# Reshaping a nanobody against a thioredoxin family protein

The starting design is a 126-residue nanobody that rests its three CDR loops and part of its framework against a thioredoxin family protein.

Target sequence: MKLLVFTKKDCPNCPPAKKLAKDLEKDFLVVIYDISEVDSLAEAQFYGVMSTPSLILVDEYDKEIRSWRGTTPSKEEILKYKS

Starting nanobody: QVQLVESGGGLVQAGGSLRLSCAASGRTISNYNMGWFRQAQGKEREFVATIQAYGGDTYYTNSVKGRFTISRDDATNTVYLQMNSLKPEDTAIYYCAARESSLVTYRTGRLPERYWGQGTQVTVSS

Backbone model:
């Protein structure tokens, strides 16, 4: 199970998402993308990410389990999917 | 290598419908996440719709929800975009794209590959 975290440069709401991502590294495989970079933007487009921050929880098949698009959830809300 | 060739674009009046097809060759698309993207003149390419390889989950940009439907047929190696209730704002070059599932990395250690088609023009007149 992976947690995908999409951010960009000059994103005032992204620092809480980055902090949450780091706090969750012991619980999930966390991948942080900076969509200011071309390859990361391409990844965002395949998950239909249209705003930052966005957090997407996926299985090994890239199937979305849950997403938080344009917002940062609580740690407890994400931990409900650990199992 | 995967080659993607779009077809079905053209000129249509507002309120009309078109069905785009994306024929893939070189490899089967069964383990690829597939998508449609569009670029209007003078604008950046934007996401339209995607359909995931496994389970077939779909995602749409807000402006096309309820009007556009993405589908895939892995047996014919083809992806479709059914576009209904077309508006002049839908005018763009439409691109098919493929992104290999992360399963390839888990099974083989190889990074997922990515491919883009050449595009097909869709023009919606008022």
């Amino acid at each position: 199970m992976k947690l995908l975290v999409f951010t960009k440069k000059d994103c005032p709401n992204c620092p809480p998402a980055k902090k949450l991502a780091k706090d969750l590294e012991k619980d999930f495989l966390v991948v942080i993308y900076d969509i200011s970079e071309v390859d990361s933007l391409a990844e965002a487009q395949f998950y239909g990410v249209m705003s930052t921050p966005s957090l997407i929880l996926v299985d090994e098949y890239d199937k979305e389990i849950r997403s938080w698009r344009g917002t940062t959830p609580s740690k407890e809300e994400i931990l409900k999917y650990k199992s | 290598q995967v080659q993607l060739v779009e077809s079905g674009g053209g000129l249509v009046q507002a309120g009309g419908s078109l069905r785009l097809s994306c024929a893939a060759s070189g490899r089967t698309i069964s383990n690829y996440n597939m998508g449609w993207f569009r670029q209007a003149q003078g604008k950046e390419r934007e996401f339209v719709a995607t359909i995931q390889a496994y389970g077939g989950d779909t995602y749409y940009t807000n402006s096309v929800k309820g009007r556009f439907t993405i589908s895939r047929d892995d047996a014919t190696n083809t992806v479709y975009l059914q576009m209904n209730s077309l508006k002049p704002e839908d005018t763009a070059i439409y691109y098919c794209a493929a992104r290999e599932s992360s399963l390839v990395t888990y099974r083989t250690g190889r990074l997922p590959e990515r491919y883009w088609g050449q595009g097909t023009q869709v023009t919606v007149s008022s």

All structures and binding effects described here are predicted by computation, and none is measured. Numbering runs sequentially along each chain, without an antibody scheme.

On a target helix, F46 meets the binder's N33, F37, T50 and R99, while E43 pairs with the binder's R99 and R114. The CDRs also reach the target's largely acidic stretch from E60 to E64. Each step alters the incumbent, the best design so far, and its substitutions carry forward only if the variant takes over.

## S102Q

The binder's S102, in CDR3, hydrogen-bonds to target D62 through both backbone and side chain. Does S102Q weaken or strengthen binding?

It weakens predicted binding. The variant cannot be placed reliably, so its contacts are unknown. The longer glutamine may disturb the D62 bonds without anything making up for them.

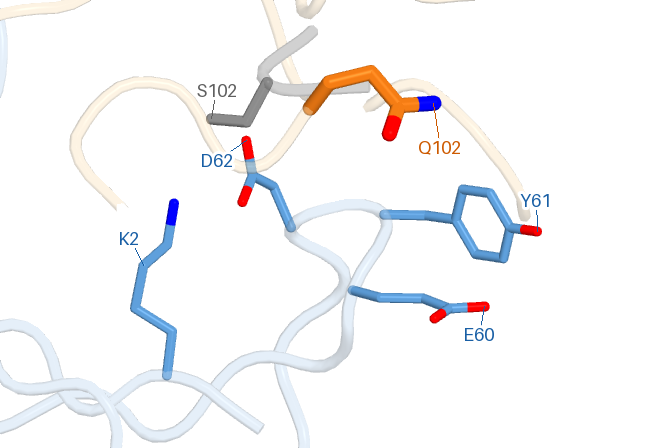
S102Q near target K2, E60, Y61 and D62, with the old side chain gray, the new one orange and target residues blue. In every panel, a dashed line is a polar contact in that particular model; the description keeps to bonds found in a majority of the models.

## R99Y

The binder's R99, in CDR3, forms salt bridges with target E43 and D62 and lies against F46. May I ask whether R99Y is bad news for binding?

Yes, the prediction is bad news, and no dependable arrangement emerges. Tyrosine could offer F46 a ring, but it lacks the positive charge that probably holds the two acids.

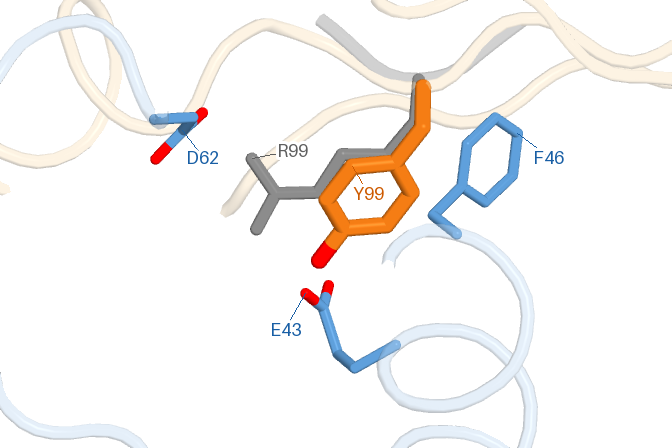
R99Y laid onto the earlier design's pose, with target E43, F46 and D62.

## Y54L

In CDR2, the binder's Y54 rests against target Y61. Is the Y54L variant a gain or a loss?

Seemingly a large loss in computed binding, with the nanobody's position left uncertain. Leucine remains hydrophobic, but may be a poor substitute for a broad, flat ring against this target loop.

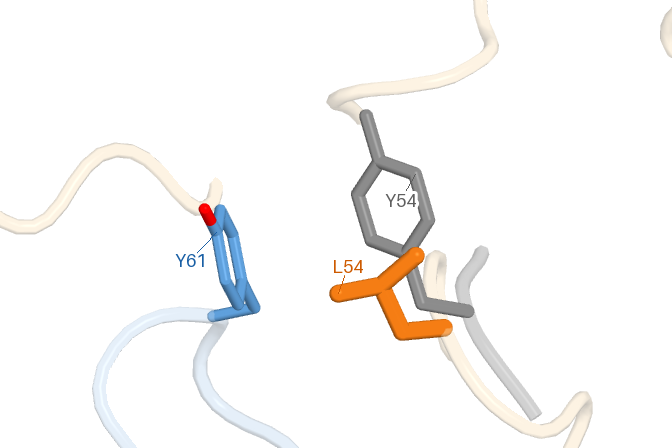
Y54L beside target Y61.

## R107Y

The binder's R107, in CDR3, only grazes target Y61. Does the R107Y variant bind less well than the incumbent?

Yes, it is predicted to bind less well, and it finds no settled placement. So faint a contact explains little, though losing a positive charge near an acidic surface may matter.

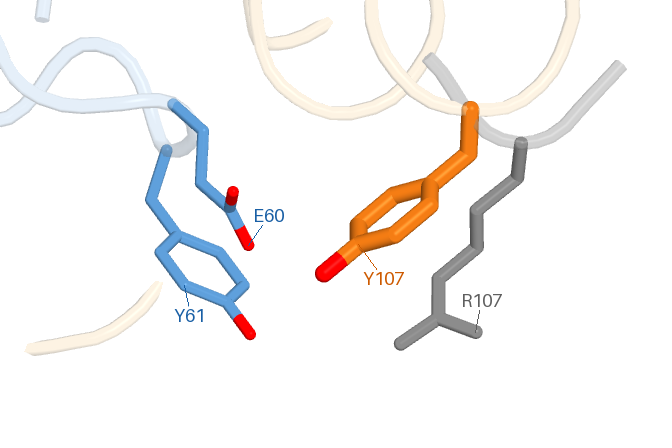
R107Y overlaid on the earlier design's pose, with target E60 and Y61.

## S102G

S102G removes the binder's serine side chain, which hydrogen-bonds to target D62. Does it weaken binding?

Yes, in the prediction it does, and the complex is poorly defined. Glycine gives up the hydroxyl with nothing in return and may also loosen CDR3.

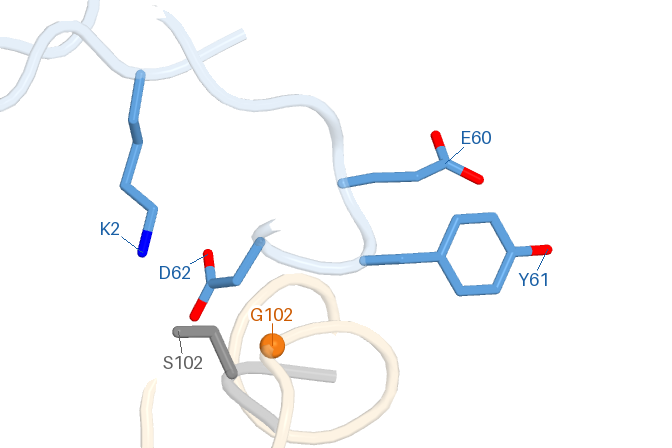
S102G with target K2, E60, Y61 and D62.

## S102F

S102F puts an aromatic ring in place of the same binder serine beside target D62. Does this weaken or strengthen binding?

It greatly weakens modelled binding, leaving no trustworthy contacts to inspect. A bulky, nonpolar ring plausibly suits these charged surroundings even less than glutamine or glycine does.

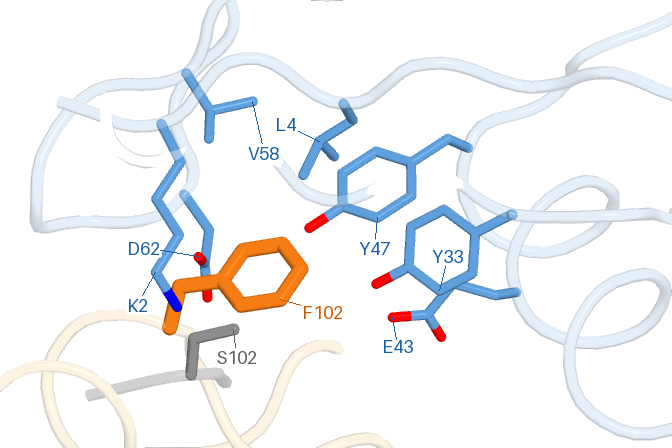
S102F with target K2, L4, Y33, E43, Y47, V58 and D62.

## R99P and R114H

In CDR3, the binder's R99 bridges target E43 and D62, while its R114 pairs with E43 and hydrogen-bonds to the backbone of target D39. Are R99P and R114H together bad news?

Yes, very bad news for predicted binding, with no clear docking position. Proline is uncharged and histidine mostly so, which probably leaves E43 without partners. Proline may also distort the loop, and the two substitutions cannot be judged separately.

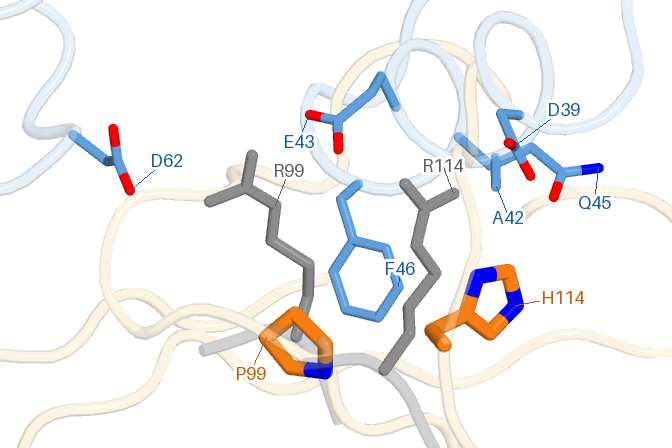
R99P and R114H laid onto the earlier design's pose, with target D39, A42, E43, Q45, F46 and D62.

## D57E and Y106S

The binder's D57, in CDR2, brushes target K63 and E64, and its Y106, in CDR3, leans on target E60. Would you call D57E with Y106S a gain or a loss?

A large loss, by the prediction, and the fit becomes uncertain. Serine gives up the ring's surface, while glutamate might bring negative charge nearer target E64. Either could be responsible.

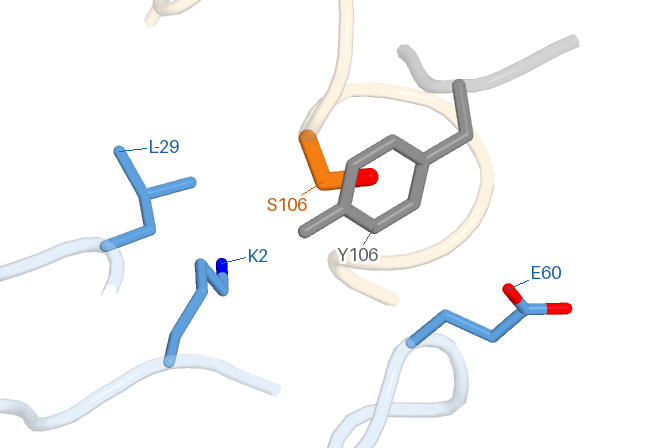
Y106S overlaid on the earlier design's pose, with target K2, L29 and E60.

## A98L and S102K

In CDR3, the binder's A98 makes glancing contact with target F46, and its S102 bonds to target D62. Does the variant with A98L and S102K bind less well than the incumbent?

No, it is predicted to bind better, and it becomes the incumbent. L98 still only skims F46, and K102 has no lasting target partner. Elsewhere, binder N33 gains a hydrogen bond to the F46 backbone, binder Y59 gains one to target R69, and binder Y54 moves from target Y61 to K63.

The interface seems to resettle, making the serine's bonds dispensable. Leucine may reshape the base of the loop, or lysine may favor the acidic neighborhood, but neither can take the credit alone.

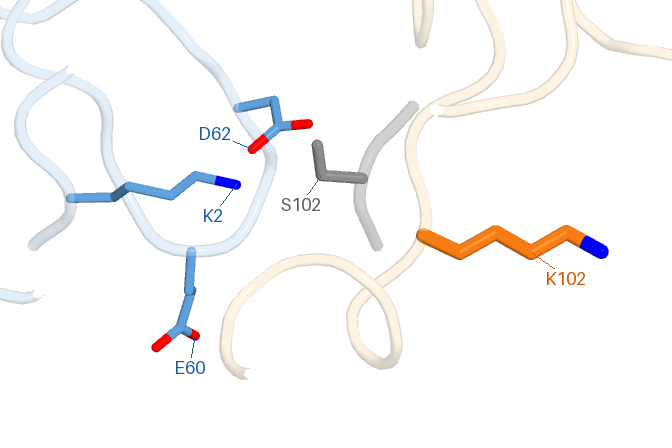
S102K with target K2, E60 and D62.

## Y59K

The binder's Y59, in CDR2, now lies against target G48 and R69 and hydrogen-bonds to E64 and R69. Does Y59K weaken binding?

Yes, predicted binding falls sharply, and no reliable complex forms. Lysine might pair with E64, but it sacrifices the ring and would probably be repelled by R69.

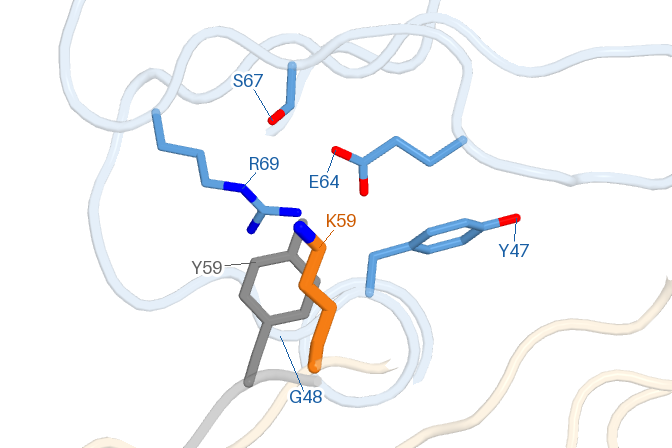
Y59K with target Y47, G48, E64, S67 and R69.

## Q52N and L103R

The binder's Q52, in CDR2, hydrogen-bonds to the backbone of target F46, and its L103, in CDR3, touches target E60 and Y61. Do Q52N and L103R weaken or strengthen binding?

Together they weaken computed binding. N52 bonds to target E64 instead, and R103 forms a salt bridge with E60. These new polar contacts apparently fail to repay the lost backbone bond and leucine packing.

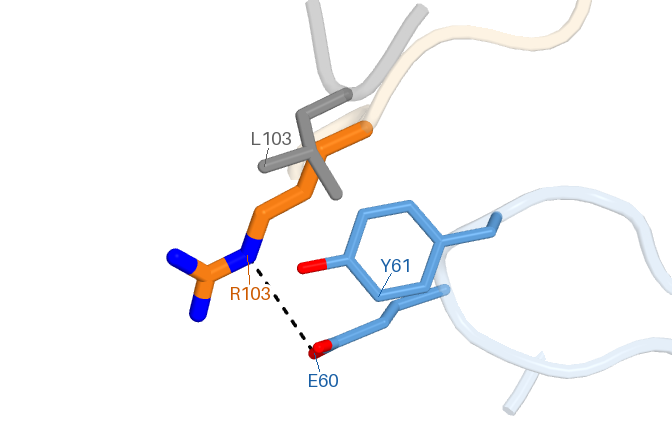
L103R beside target E60 and Y61.

## T50P and Y106L

The binder's T50, in CDR2, also hydrogen-bonds to the backbone of target F46. Its Y106 now bonds to the backbone of target M1 and rests on K2. Might T50P with Y106L be bad news?

Yes, it is bad news for expected binding. P50 touches F46 but cannot donate a hydrogen bond, L106 keeps no regular contact, and binder S101 parts from target D62. The lost bonds at either position could explain the decline.

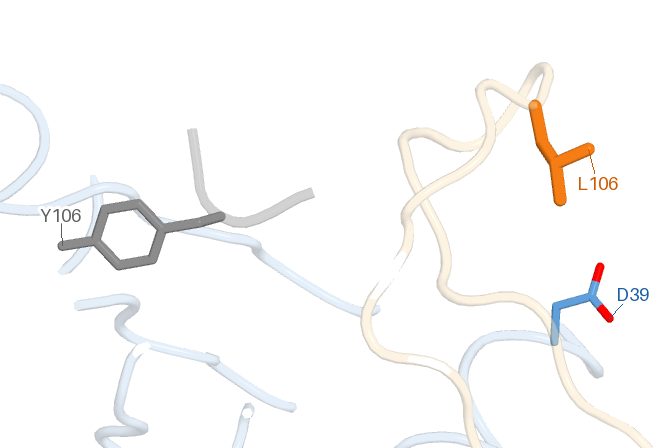
Y106L with target D39, the old binder laid onto the new pose.

## N33Y

In CDR1, the binder's N33 hydrogen-bonds to the backbone of target F46. Is N33Y a gain or a loss, in your view?

Seemingly a loss, as modelled. Y33 contacts target F46, Y47 and D62 and bonds to the D62 backbone, and binder Y59 reaches Y47. However, binder Q52 switches from the F46 backbone to target E64, while binder S101 and R114 lose packing against D62 and E43, respectively. The bonds to the F46 backbone appear to be worth more than the added bulk.

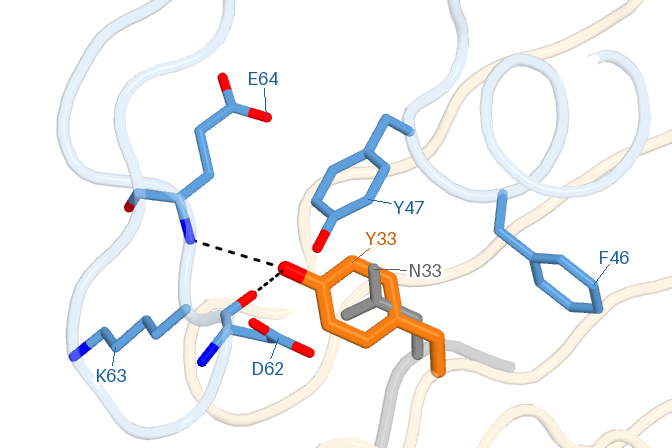
N33Y with target F46, Y47, D62, K63 and E64.

## R114K

The binder's R114 now forms salt bridges with target D39 and E43, bonds to the D39 backbone, and lies along A42, E43 and F46. Does the R114K variant bind less well than the incumbent?

No, it is predicted to bind better, so R114K is carried forward with A98L and S102K. K114 retains only the E43 salt bridge and the F46 contact. Binder R99 loses some packing against E43 but still pairs with it. The contacts do not explain the gain, though a slimmer positive side chain may fit this helix more easily.

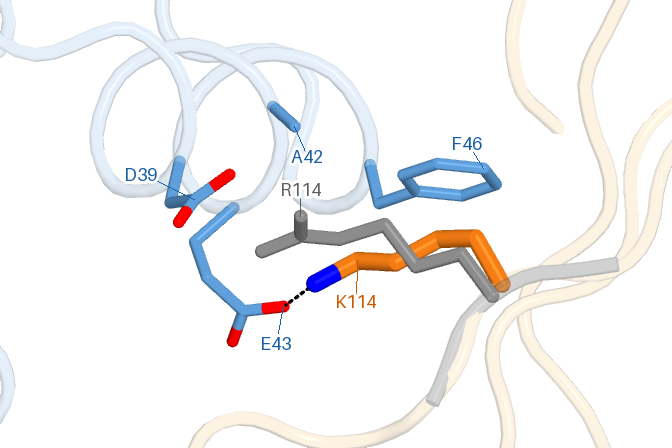
R114K with target D39, A42, E43 and F46.

## K114T

The binder's new K114 pairs with target E43 and touches F46. Does K114T weaken binding?

Yes, severely in the prediction, and the nanobody has no definite seat. Threonine is short and neutral, so the position probably needs the reach and charge that lysine and arginine share.

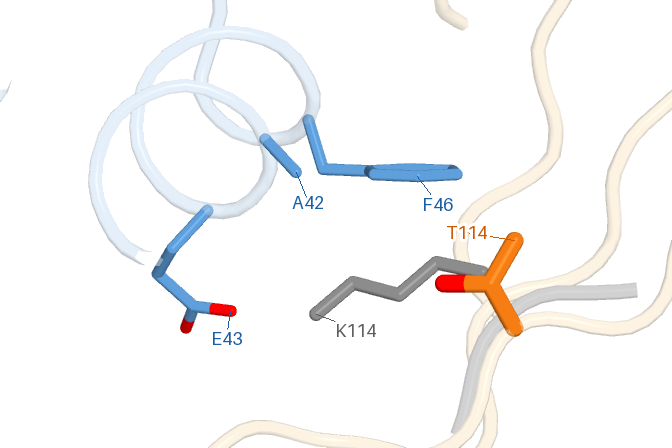
K114T with target A42, E43 and F46.

## R99G

The binder's R99 still bridges target E43 and D62 and now lies against both F46 and Y47. Does R99G weaken or strengthen binding?

It weakens predicted binding greatly, leaving the arrangement unresolved. Like tyrosine and proline, glycine removes the charge, which suggests that arginine's link between the target's helix and loop is important.

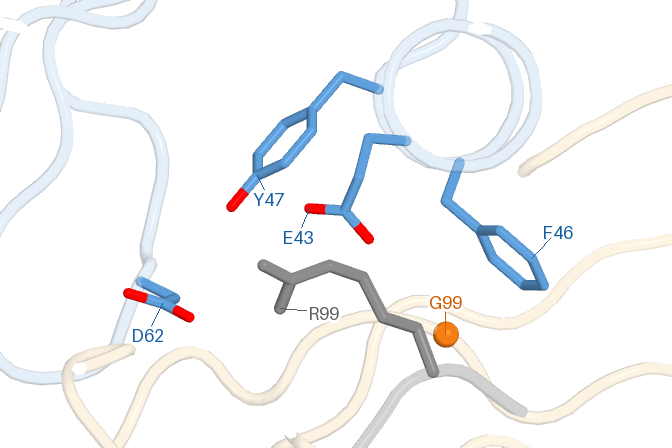
R99G laid onto the earlier design's pose, with target E43, F46, Y47 and D62.

## Q52D and V104L

The binder's Q52 bonds to the backbone of target F46 and touches Y47, while its V104, in CDR3, has no consistent target contact. May I ask whether Q52D with V104L is bad news?

Yes, very bad news for computed binding, and no credible placement results. Aspartate cannot donate a hydrogen bond as glutamine does, and it may repel target E64. An effect of L104 on the loop cannot be excluded.

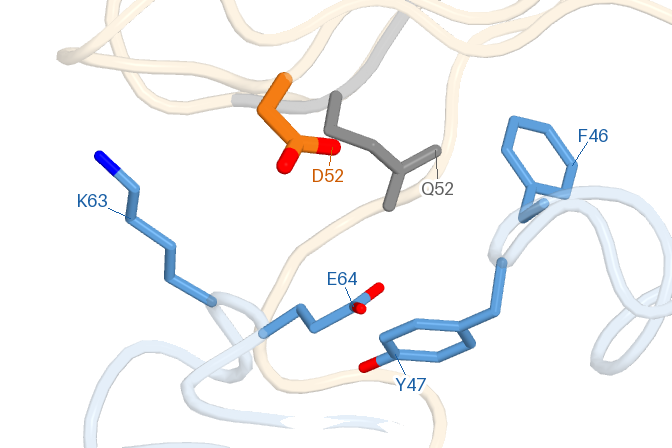
Q52D with target F46, Y47, K63 and E64.

## R107Y on the current incumbent

The binder's R107 now makes no sustained contact with the target. In this setting, is R107Y a gain or a loss?

Seemingly a large predicted loss, again without a secure placement. Direct contacts do not account for it. Arginine may support the shape of CDR3 or attract the acidic target from a distance.

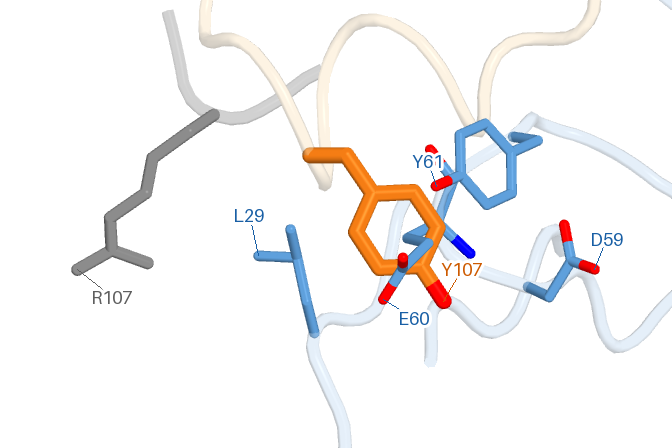
R107Y overlaid on the earlier design's pose, with target L29, D59, E60 and Y61.

## G55S

The binder's G55, in CDR2, likewise makes no sustained contact with the target. Does the G55S variant bind less well than the incumbent?

No, it is predicted to bind far better, and it takes over. S55 has no regular target partner either, so contacts leave the gain unexplained. Serine allows less backbone freedom than glycine and may steady the loop carrying binder Q52, Y54 and Y59.

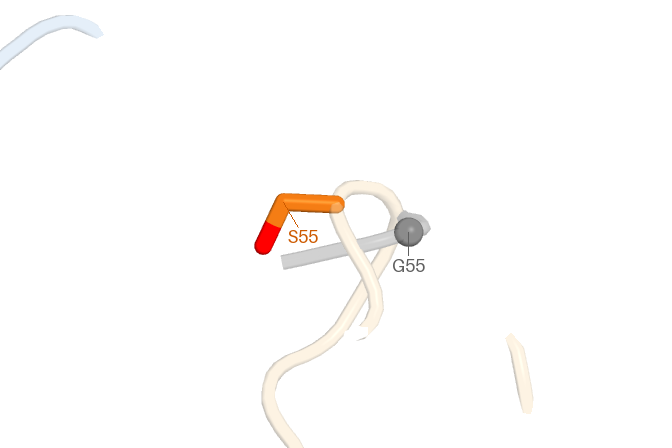
G55S with the old binder laid onto the new pose and no target residue near enough to draw.

## The resulting design

The best design overall carries G55S, A98L, S102K and R114K. It is predicted to bind far better than the start, with a confidently modelled interface.

Final sequence: QVQLVESGGGLVQAGGSLRLSCAASGRTISNYNMGWFRQAQGKEREFVATIQAYSGDTYYTNSVKGRFTISRDDATNTVYLQMNSLKPEDTAIYYCALRESKLVTYRTGRLPEKYWGQGTQVTVSS

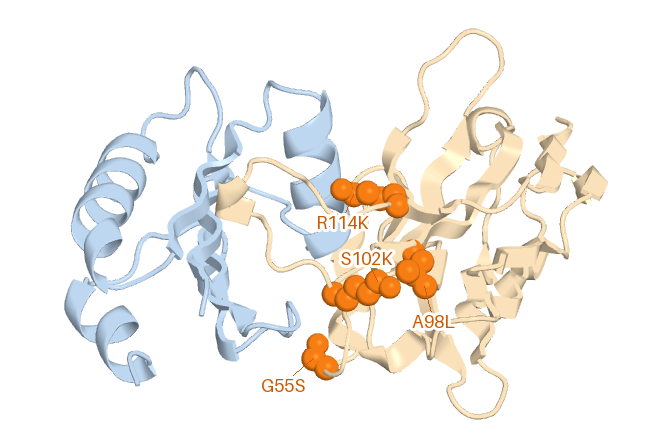
The whole final complex, with the target pale blue, the binder pale orange and side chains that differ from the start as orange spheres.

## What does this target want from a binder?

The predictions favor an interface built around target F46. Binder F37, A97, R99 and K114 surround that residue, while the neutral, polar N33, T50 and Q52 hydrogen-bond to its backbone. Aromatic side chains cover the flanks: binder F47 meets target Q45 and M50, binder Y54 meets target K63, and binder Y59 meets target G48, M50 and R69.

They also favor long, positive side chains facing the target's acids, with arginine at binder position 99 spanning E43 and D62, and lysine at 114 joining it at E43. Positions with little direct contact matter too: serine at 55, arginine at 107, and leucine at 98 paired with lysine at 102.

The predictions argue against removing those positive charges, replacing the CDR2 tyrosines with nonaromatic residues, placing a bulky hydrophobic ring at 102, or trading the bonds to the F46 backbone for extra contacts elsewhere.